# Nanobody substitutions against a Solirubrobacter anti-sigma factor antagonist

The target was an anti-sigma factor antagonist from Solirubrobacter, possibly a single domain of the full protein. The site was a largely helical surface with adjoining loops, where nonpolar side chains lay among polar ones.

Target sequence: MKPPVFEIESREADGTVLLALSGELDLAGAPELDAALSSVREAGKGLTIDLSELDFIDSSGLGVLVRFHNAAGTAGYEYSVIAGPPPVHRAFVLSGLDQALPFAARS

The binder was a 117-residue nanobody, numbered sequentially rather than by an antibody scheme.

Starting sequence: QVQLQESGGGLVQAGGSLRLSCKASGITVSTYYMTWYRQAPGKERELVALIFKDGLTLTVDSVKGRFTISRDNVQNTVYLEMNNLKPEDTAVYYCNAIRLRGGGNYWGQGTQVTVSS

A model of the two together, with the target as the first chain:
């Protein structure tokens, strides 16, 4: 059985880019996500990181998000995160990142 | 048995500095995500800073530029260096050690930090 392929889908509306993540975010997918996040920030567009379709995240994935968060803070760049399913979100809760990253309220 | 012992709290004037220590026994701090939280009276416990196994750190916006988390693997100890302290930093500070996989979620007893104006 093949593991889910990590994918990033990009959509743009009203000057905000939504990066929708799916599959497993681990060491293999971390460089692709890092590049996508940097590109949106360098373009000066708004950003929402959508984790709702993500199946898995490990320390490599969390590390990419933290590195981006730190760079965003230094640059004064605001963004938001849509939480993933409970198994994925638990990694953020356990690490304390649910309090540090800008998770949006769900409707 | 696992123990995390915080120390280094106390009373300090605004603008002053403190260094908190979290000495661990029963675990090796370099194999855990290590975190400082704080809790002021009547408030929920809030994240202050964290350090990954590989040394990547995050410090929350309210203390960014003033607080620094670090780790000494030889002493099996995690530190929180607090500079330019403000009255709003007054709280009990807690050390936390967790693993995302395989369990392990340990808390210290806390150390009081009081910042007077």
């Amino acid at each position: 059985m093949k593991p889910p392929v990590f994918e990033i889908e990009s959509r743009e509306a009203d000057g905000t880019v939504l990066l929708a993540l799916s599959g497993e975010l681990d060491l293999a997918g971390a460089p692709e996500l890092d590049a996508a996040l940097s590109s949106v920030r360098e373009a000066g567009k708004g950003l929402t990181i959508d984790l709702s379709e993500l199946d898995f995240i490990d320390s490599s994935g969390l590390g990419v998000l933290v590195r981006f968060h730190n760079a965003a803070g230094t640059a004064g760049y605001e963004y938001s995160v849509i939480a993933g399913p409970p198994p994925v979100h638990r990694a953020f809760v356990l690490s304390g990142l649910d309090q540090a990253l800008p998770f949006a309220a769900r409707s | 048995q696992v123990q995390l012992q915080e120390s280094g709290g106390g009373l300090v004037q605004a603008g002053g500095s403190l260094r908190l220590s979290c000495k661990a026994s029963g675990i090796t701090v370099s194999t855990y995500y290590m975190t400082w939280y704080r809790q002021a009276p009547g408030k929920e416990r809030e994240l202050v800073a964290l350090i990954f196994k590989d040394g990547l750190t995050l410090t929350v916006d309210s203390v960014k530029g003033r607080f620094t988390i670090s780790r000494d693997n030889v002493q099996n100890t995690v530190y929180l260096e607090m500079n330019n302290l403000k009255p709003e930093d007054t709280a009990v500070y807690y050390c936390n050690a967790i693993r995302l996989r395989g369990g392990g979620n340990y808390w210290g007893q806390g150390t009081q930090v009081t910042v007077s104006s």

All structures and binding outcomes described here were predicted by a model, not measured. At each step, a variant of the best design so far, the reference, was compared with it.

## 1. p.Leu56Asp

With p.Leu56Asp in CDR2, predicted affinity fell sharply. The leucine had rested against target Gly63, Val66 and Arg67, and the variant could not be placed reliably. Aspartate might have paired with the arginine, but losing nonpolar cover over the helix probably mattered more.

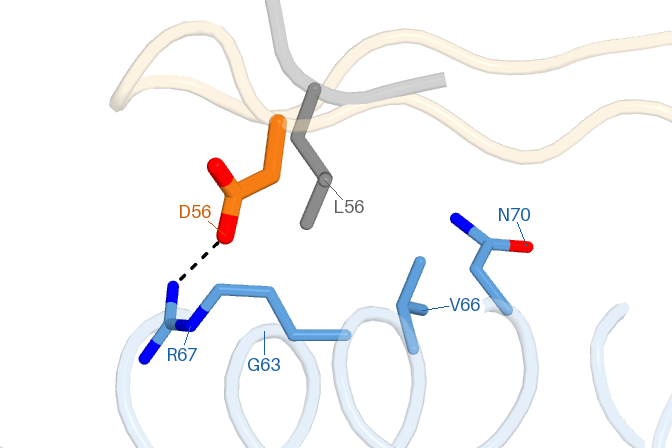
Binder p.Leu56Asp is shown beside target Gly63, Val66, Arg67 and Asn70, with the old side chain gray, the new one orange and target residues blue. Dashes in these pictures mark polar contacts in a single prediction; the discussion ignores those that don't recur across predictions.

## 2. p.Thr57Gln and p.Leu100Ile

Combining p.Thr57Gln in CDR2 with p.Leu100Ile in CDR3 reduced predicted binding. Binder residue 57 kept its backbone hydrogen bond to target Asn70, while Ile100 reached beyond the leucine's partner, target Ala91, to Leu62 and Ser95. These contacts did not explain the decline, and neither substitution could be blamed alone.

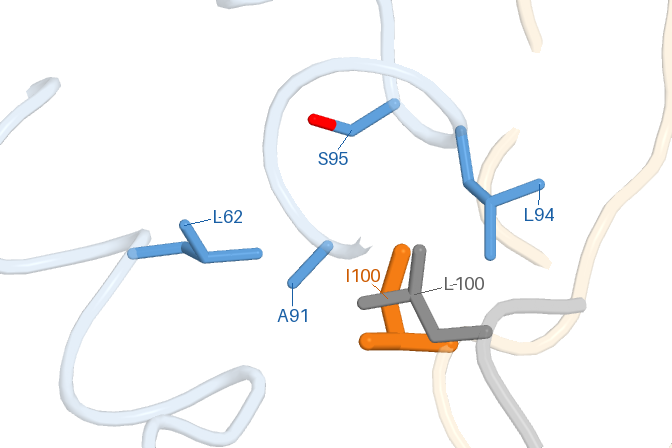
Binder p.Leu100Ile is shown with target Leu62, Ala91, Leu94 and Ser95.

## 3. p.Ile98Val

The CDR3 substitution p.Ile98Val was predicted to be advantageous, and the variant became the reference. Both side chains lay against target Leu94, so the contacts offered no explanation. Valine keeps the beta branch with one carbon fewer, which may have suited a tight space.

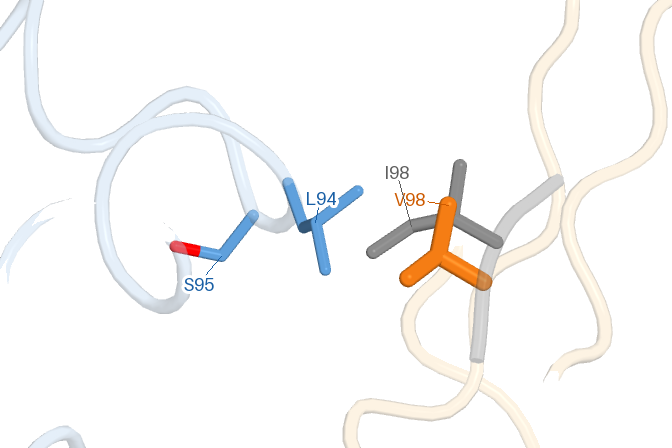
Binder p.Ile98Val is shown near target Leu94 and Ser95.

## 4. p.Leu58Glu

The predicted effect of p.Leu58Glu in CDR2 was strongly negative. The leucine had nestled among target Val66, His69 and Ala100; with glutamate, no dependable complex emerged. A carboxylate is costly to strip of water, and this largely nonpolar niche probably offered little in return.

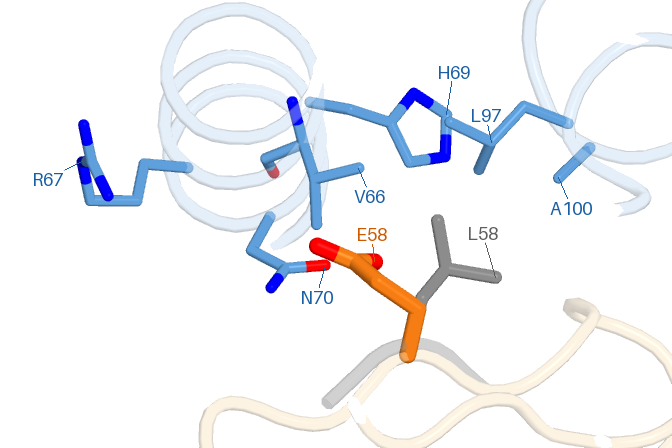
Binder p.Leu58Glu, overlaid on the reference pose, is shown with target Val66, Arg67, His69, Asn70, Leu97 and Ala100.

## 5. p.Leu100Ile and p.Gly103Asn

Predicted affinity rose when p.Leu100Ile was paired with p.Gly103Asn in CDR3, and both were carried forward. Where leucine had met target Ala91, isoleucine also engaged Leu62, Leu94 and Ser95, and binder Arg101 settled against target Asp58. Binder residue 103 made no lasting contact in either form. Broader nonpolar packing was a plausible cause, but Ile100 had also been in the unfavorable pair of step 2, and neither substitution was tested alone.

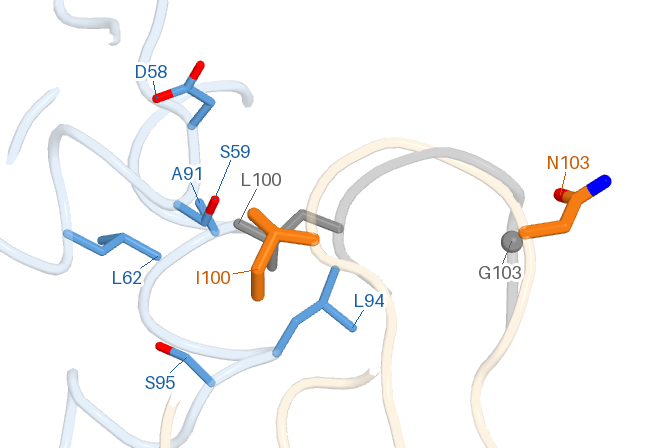
Binder p.Leu100Ile and p.Gly103Asn are shown with target Asp58, Ser59, Leu62, Ala91, Leu94 and Ser95.

## 6. p.Lys53Asp

The charge reversal p.Lys53Asp in CDR2 left predicted binding essentially unchanged and was not retained. Lysine had only grazed target Ser59, and aspartate found no regular partner, consistent with a position at the rim.

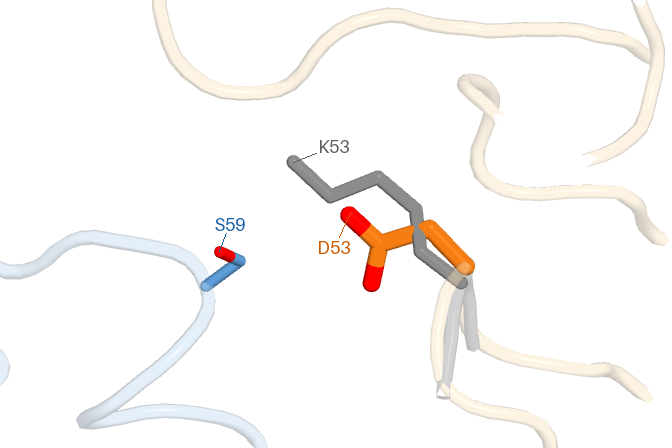
Binder p.Lys53Asp is shown near target Ser59.

## 7. p.Leu56Asp

Tried on the updated reference, p.Leu56Asp was again predicted to be severely damaging. Leucine's contacts with target Gly63, Val66 and Arg67 gave way to an uncertain binding mode. The CDR3 substitutions had evidently not made this CDR2 side chain dispensable.

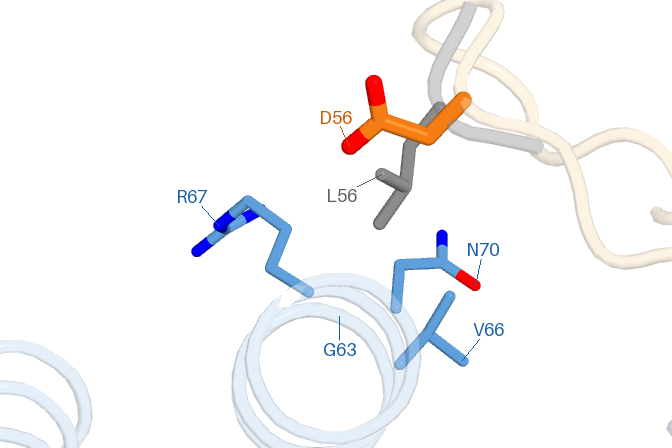
Binder p.Leu56Asp is shown with target Gly63, Val66, Arg67 and Asn70.

## 8. p.Thr57Ile

In CDR2, p.Thr57Ile was predicted to be tolerated, without enough benefit to replace the reference. The hydrogen bond to target Asn70 survived, as suited a bond made through the binder's backbone. Binder framework residue Arg45 gained a backbone hydrogen bond to target Gln99, with no evident payoff.

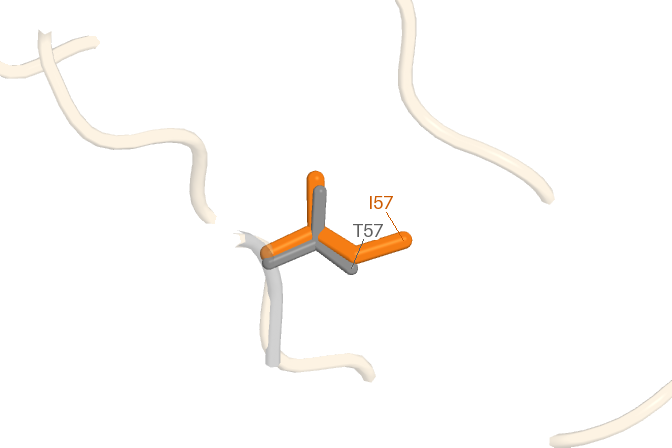
Binder p.Thr57Ile is shown with no target residue close enough to be drawn.

## 9. p.Leu56Val

Predicted binding was greatly reduced by p.Leu56Val in CDR2. Valine still touched target Arg67 but no longer reached Gly63 or Val66. Together with the aspartate results, this suggested that the position needed leucine's reach as well as its nonpolar character.

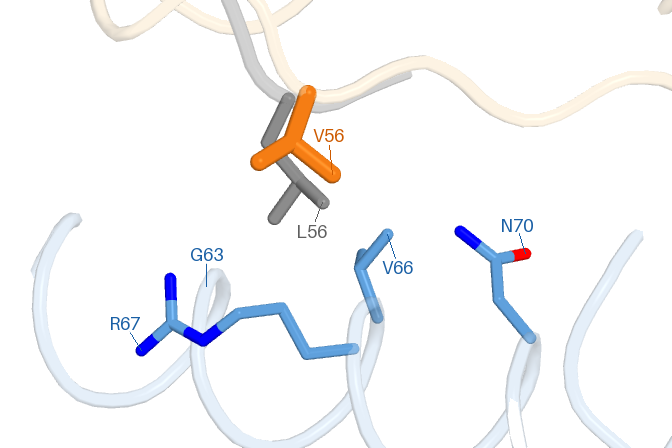
Binder p.Leu56Val is shown beside target Gly63, Val66, Arg67 and Asn70.

## 10. p.Thr35Glu

Introducing p.Thr35Glu in CDR1 made predicted affinity fall steeply. Threonine had only brushed target Ser95, yet the variant had no trustworthy placement. Losing so light a contact hardly explained this; more likely, the longer, charged side chain did not fit between the proteins.

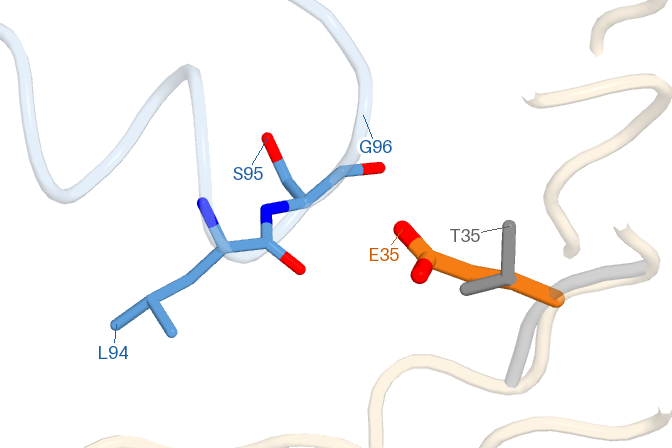
Binder p.Thr35Glu, overlaid on the reference pose, is shown with target Leu94, Ser95 and Gly96.

## 11. p.Phe52Tyr and p.Ile100Tyr

Together, p.Phe52Tyr in CDR2 and p.Ile100Tyr in CDR3 had a strongly negative predicted effect. Phe52 had covered target Leu62, Gly63 and Val66, and Ile100 had met target Leu62, Ala91, Leu94 and Ser95. The variant's orientation was unresolved. Added bulk or a buried hydroxyl at either position could have been responsible.

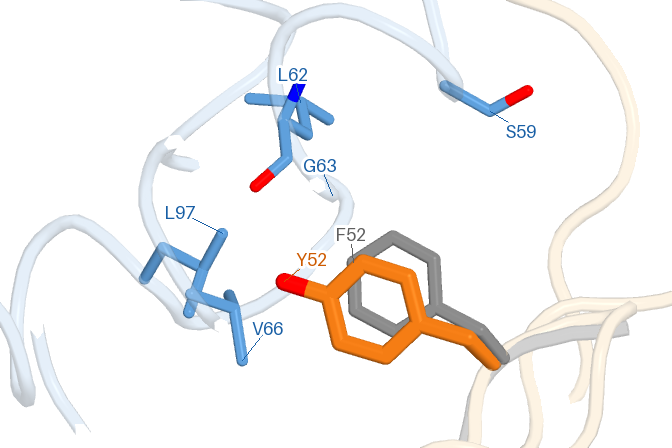
Binder p.Phe52Tyr, overlaid on the reference pose, is shown with target Ser59, Leu62, Gly63, Val66 and Leu97.

## 12. p.Phe52Asp

Predicted binding was improved by p.Phe52Asp in CDR2, which entered the reference. The ring had lain across target Leu62, Gly63 and Val66, whereas aspartate merely skimmed Gly63. The lost contacts did not account for a gain. A smaller residue may have let neighboring side chains seat better, but nothing established a role for the charge.

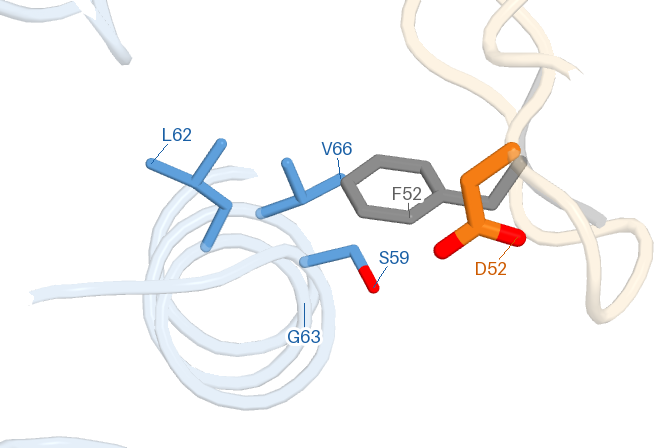
Binder p.Phe52Asp is shown with target Ser59, Leu62, Gly63 and Val66.

## 13. p.Tyr33Arg

The CDR1 substitution p.Tyr33Arg was predicted to be highly damaging. Arginine touched target Ser95 as tyrosine had, but the nanobody moved on the target. Binder Ile100 lost target Ser95, and binder Arg101 lost target Asp58. The flat ring may have supported the CDR3 arrangement in a way that a flexible cation could not.

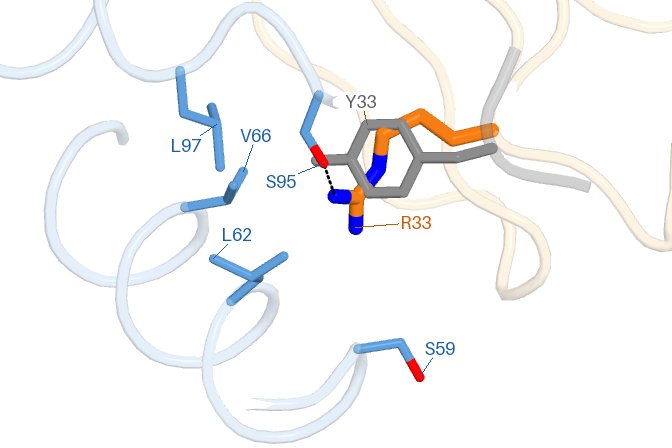
Binder p.Tyr33Arg is shown with target Ser59, Leu62, Val66, Ser95 and Leu97.

## 14. p.Tyr33Lys and p.Lys53Leu

Predicted affinity dropped far below the reference with p.Tyr33Lys in CDR1 and p.Lys53Leu in CDR2. Tyrosine had leaned on target Ser95 and lysine had grazed target Ser59; the variant yielded no convincing complex. Steps 6 and 13 made position 33 the likelier culprit, although this pair could not isolate it.

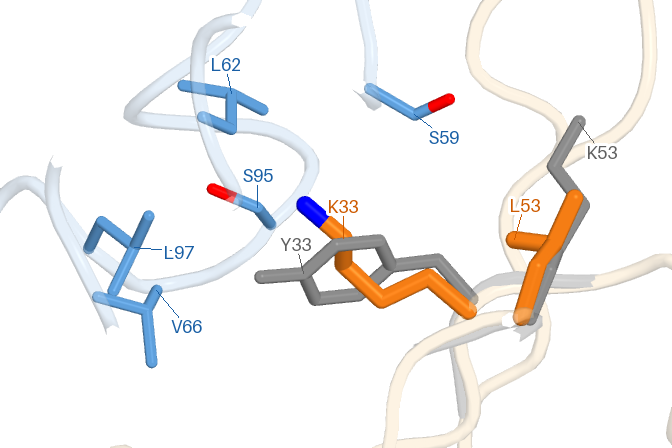
Binder p.Tyr33Lys and p.Lys53Leu, overlaid on the reference pose, are shown with target Ser59, Leu62, Val66, Ser95 and Leu97.

## 15. p.Leu50Arg

For p.Leu50Arg in CDR2, the predicted effect was negative. Arginine preserved the contact with target Leu97 and added a hydrogen bond to the backbone of target Ser95, while binder Leu47 gained target Ala100. However, binder Ile100 lost target Leu62, and binder Arg101 lost target Asp58. Accommodating the long, charged side chain apparently cost more than the new bond returned.

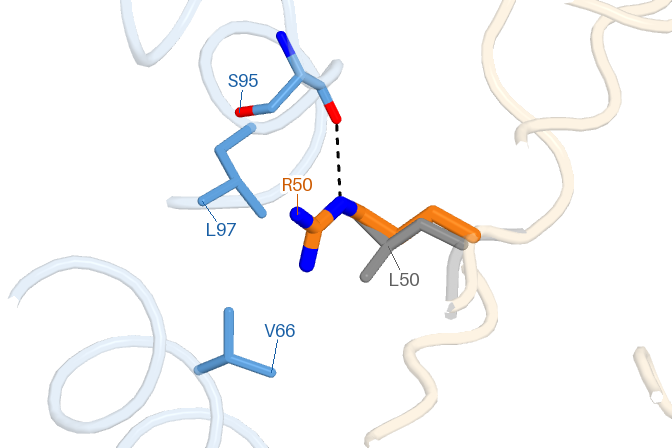
Binder p.Leu50Arg is shown near target Val66, Ser95 and Leu97.

## 16. p.Asn105Gly

Predicted binding held about level after p.Asn105Gly in CDR3, and the reference was kept. Asparagine had made only glancing contact with target Leu94, and glycine made none consistently, suggesting that this side chain contributed little.

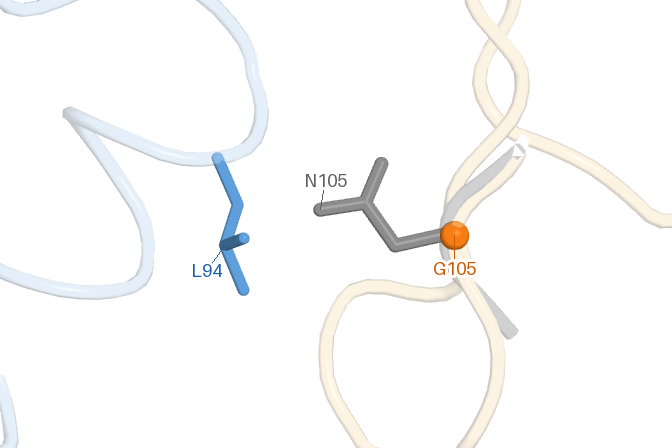
Binder p.Asn105Gly is shown near target Leu94.

## 17. p.Leu58Arg

With p.Leu58Arg in CDR2, predicted binding was drastically reduced. Leucine's fit against target Val66, His69 and Ala100 was replaced by no reliable arrangement. Since glutamate had fared similarly, the niche appeared to disfavor long side chains of either charge.

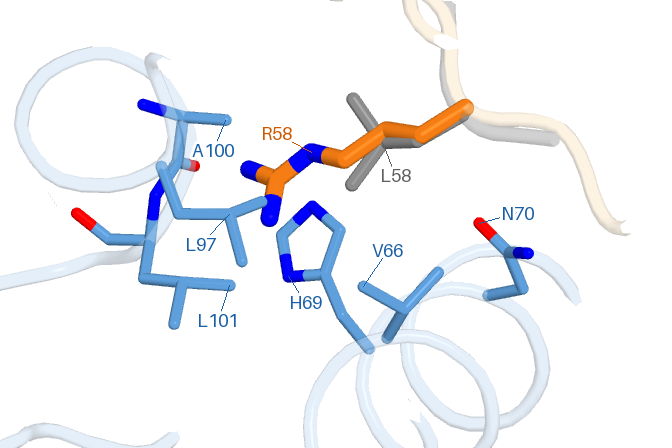
Binder p.Leu58Arg, overlaid on the reference pose, is shown with target Val66, His69, Asn70, Leu97, Ala100 and Leu101.

## 18. p.Val98Met

In CDR3, p.Val98Met brought a large fall in predicted affinity. Valine had sat against target Leu94, but the methionine variant could not be positioned with confidence. Methionine is also nonpolar, so its length or lack of branching was the likelier problem.

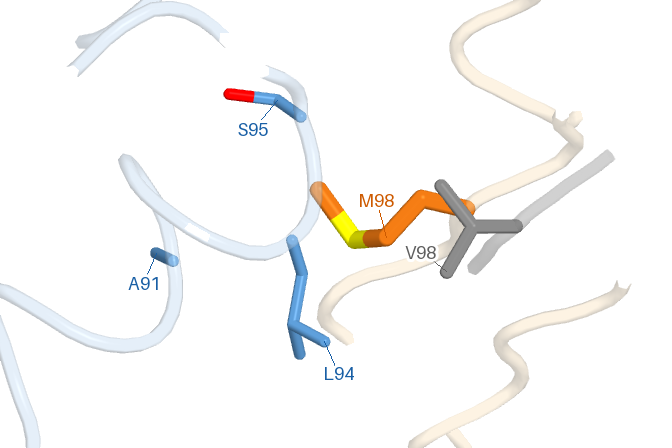
Binder p.Val98Met is shown with target Ala91, Leu94 and Ser95.

## 19. p.Val98Trp

At the same position, p.Val98Trp was predicted to be very damaging. Tryptophan extended from target Leu94 to Ala91 and Ser95, and binder Tyr33 gained target Ser59 and Leu62. Meanwhile, binder Ile100 lost target Leu62, Ala91 and Ser95. The indole seemed to displace its neighbor, consistent with limited room here.

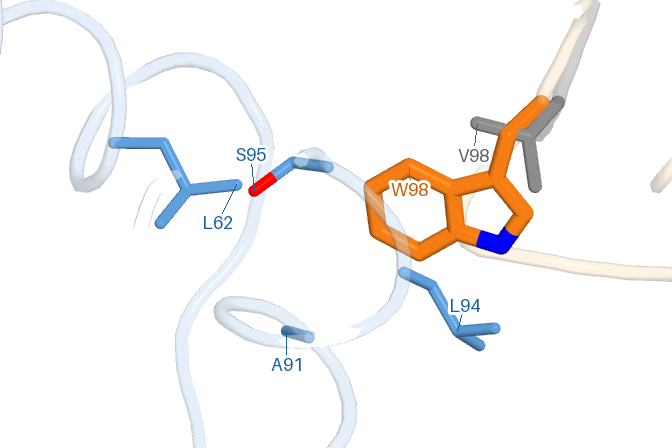
Binder p.Val98Trp is shown with target Leu62, Ala91, Leu94 and Ser95.

## The resulting design

The best design came from step 12 and carried p.Phe52Asp, p.Ile98Val, p.Leu100Ile and p.Gly103Asn. Its predicted binding was far better than that of the starting nanobody, and its interface was modelled with confidence.

Final sequence: QVQLQESGGGLVQAGGSLRLSCKASGITVSTYYMTWYRQAPGKERELVALIDKDGLTLTVDSVKGRFTISRDNVQNTVYLEMNNLKPEDTAVYYCNAVRIRGNGNYWGQGTQVTVSS

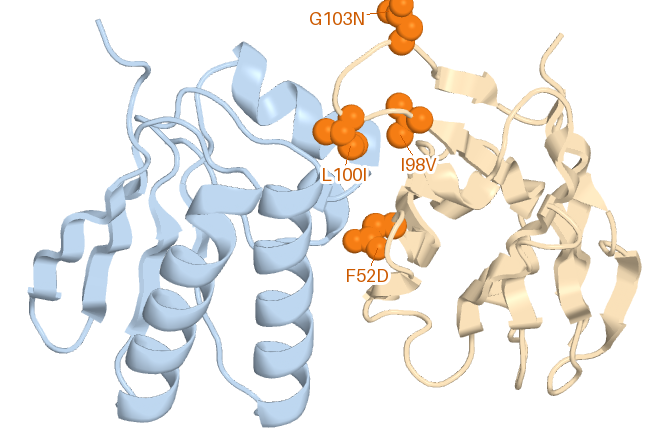
The final complex is shown with the target pale blue, the binder pale orange and the side chains that differ from the start as orange spheres.

## What the target wanted from a binder

In CDR2, the predictions favored well-fitted leucines: Leu56 across target Gly63, Val66 and Arg67, Leu58 among target Val66, His69 and Ala100, and Leu50 against target Leu97. Aspartate was preferred to phenylalanine at binder position 52, and position 57 bonded to target Asn70 through its backbone.

In CDR3, they favored a small, branched Val98 against target Leu94. The best design also placed Ile100 against target Asp58, Leu62, Ala91 and Ser95, and Arg101 against target Phe56 and Asp58. CDR1 was best left with aromatic Tyr33 over target Ser95 and compact Thr35 nearby. In the framework, which was never varied, Tyr37 bonded to the backbone of target Gly96, and Leu47 lay against target Gly96 and Gln99.

The predictions argued against the charged replacements tried at binder positions 33, 35, 50, 56 and 58, against shortening Leu56, and against enlarging Val98. Positions 53, 57 and 105 each tolerated a change. Extra contacts were not predicted to help when they came at the expense of a neighbor's fit.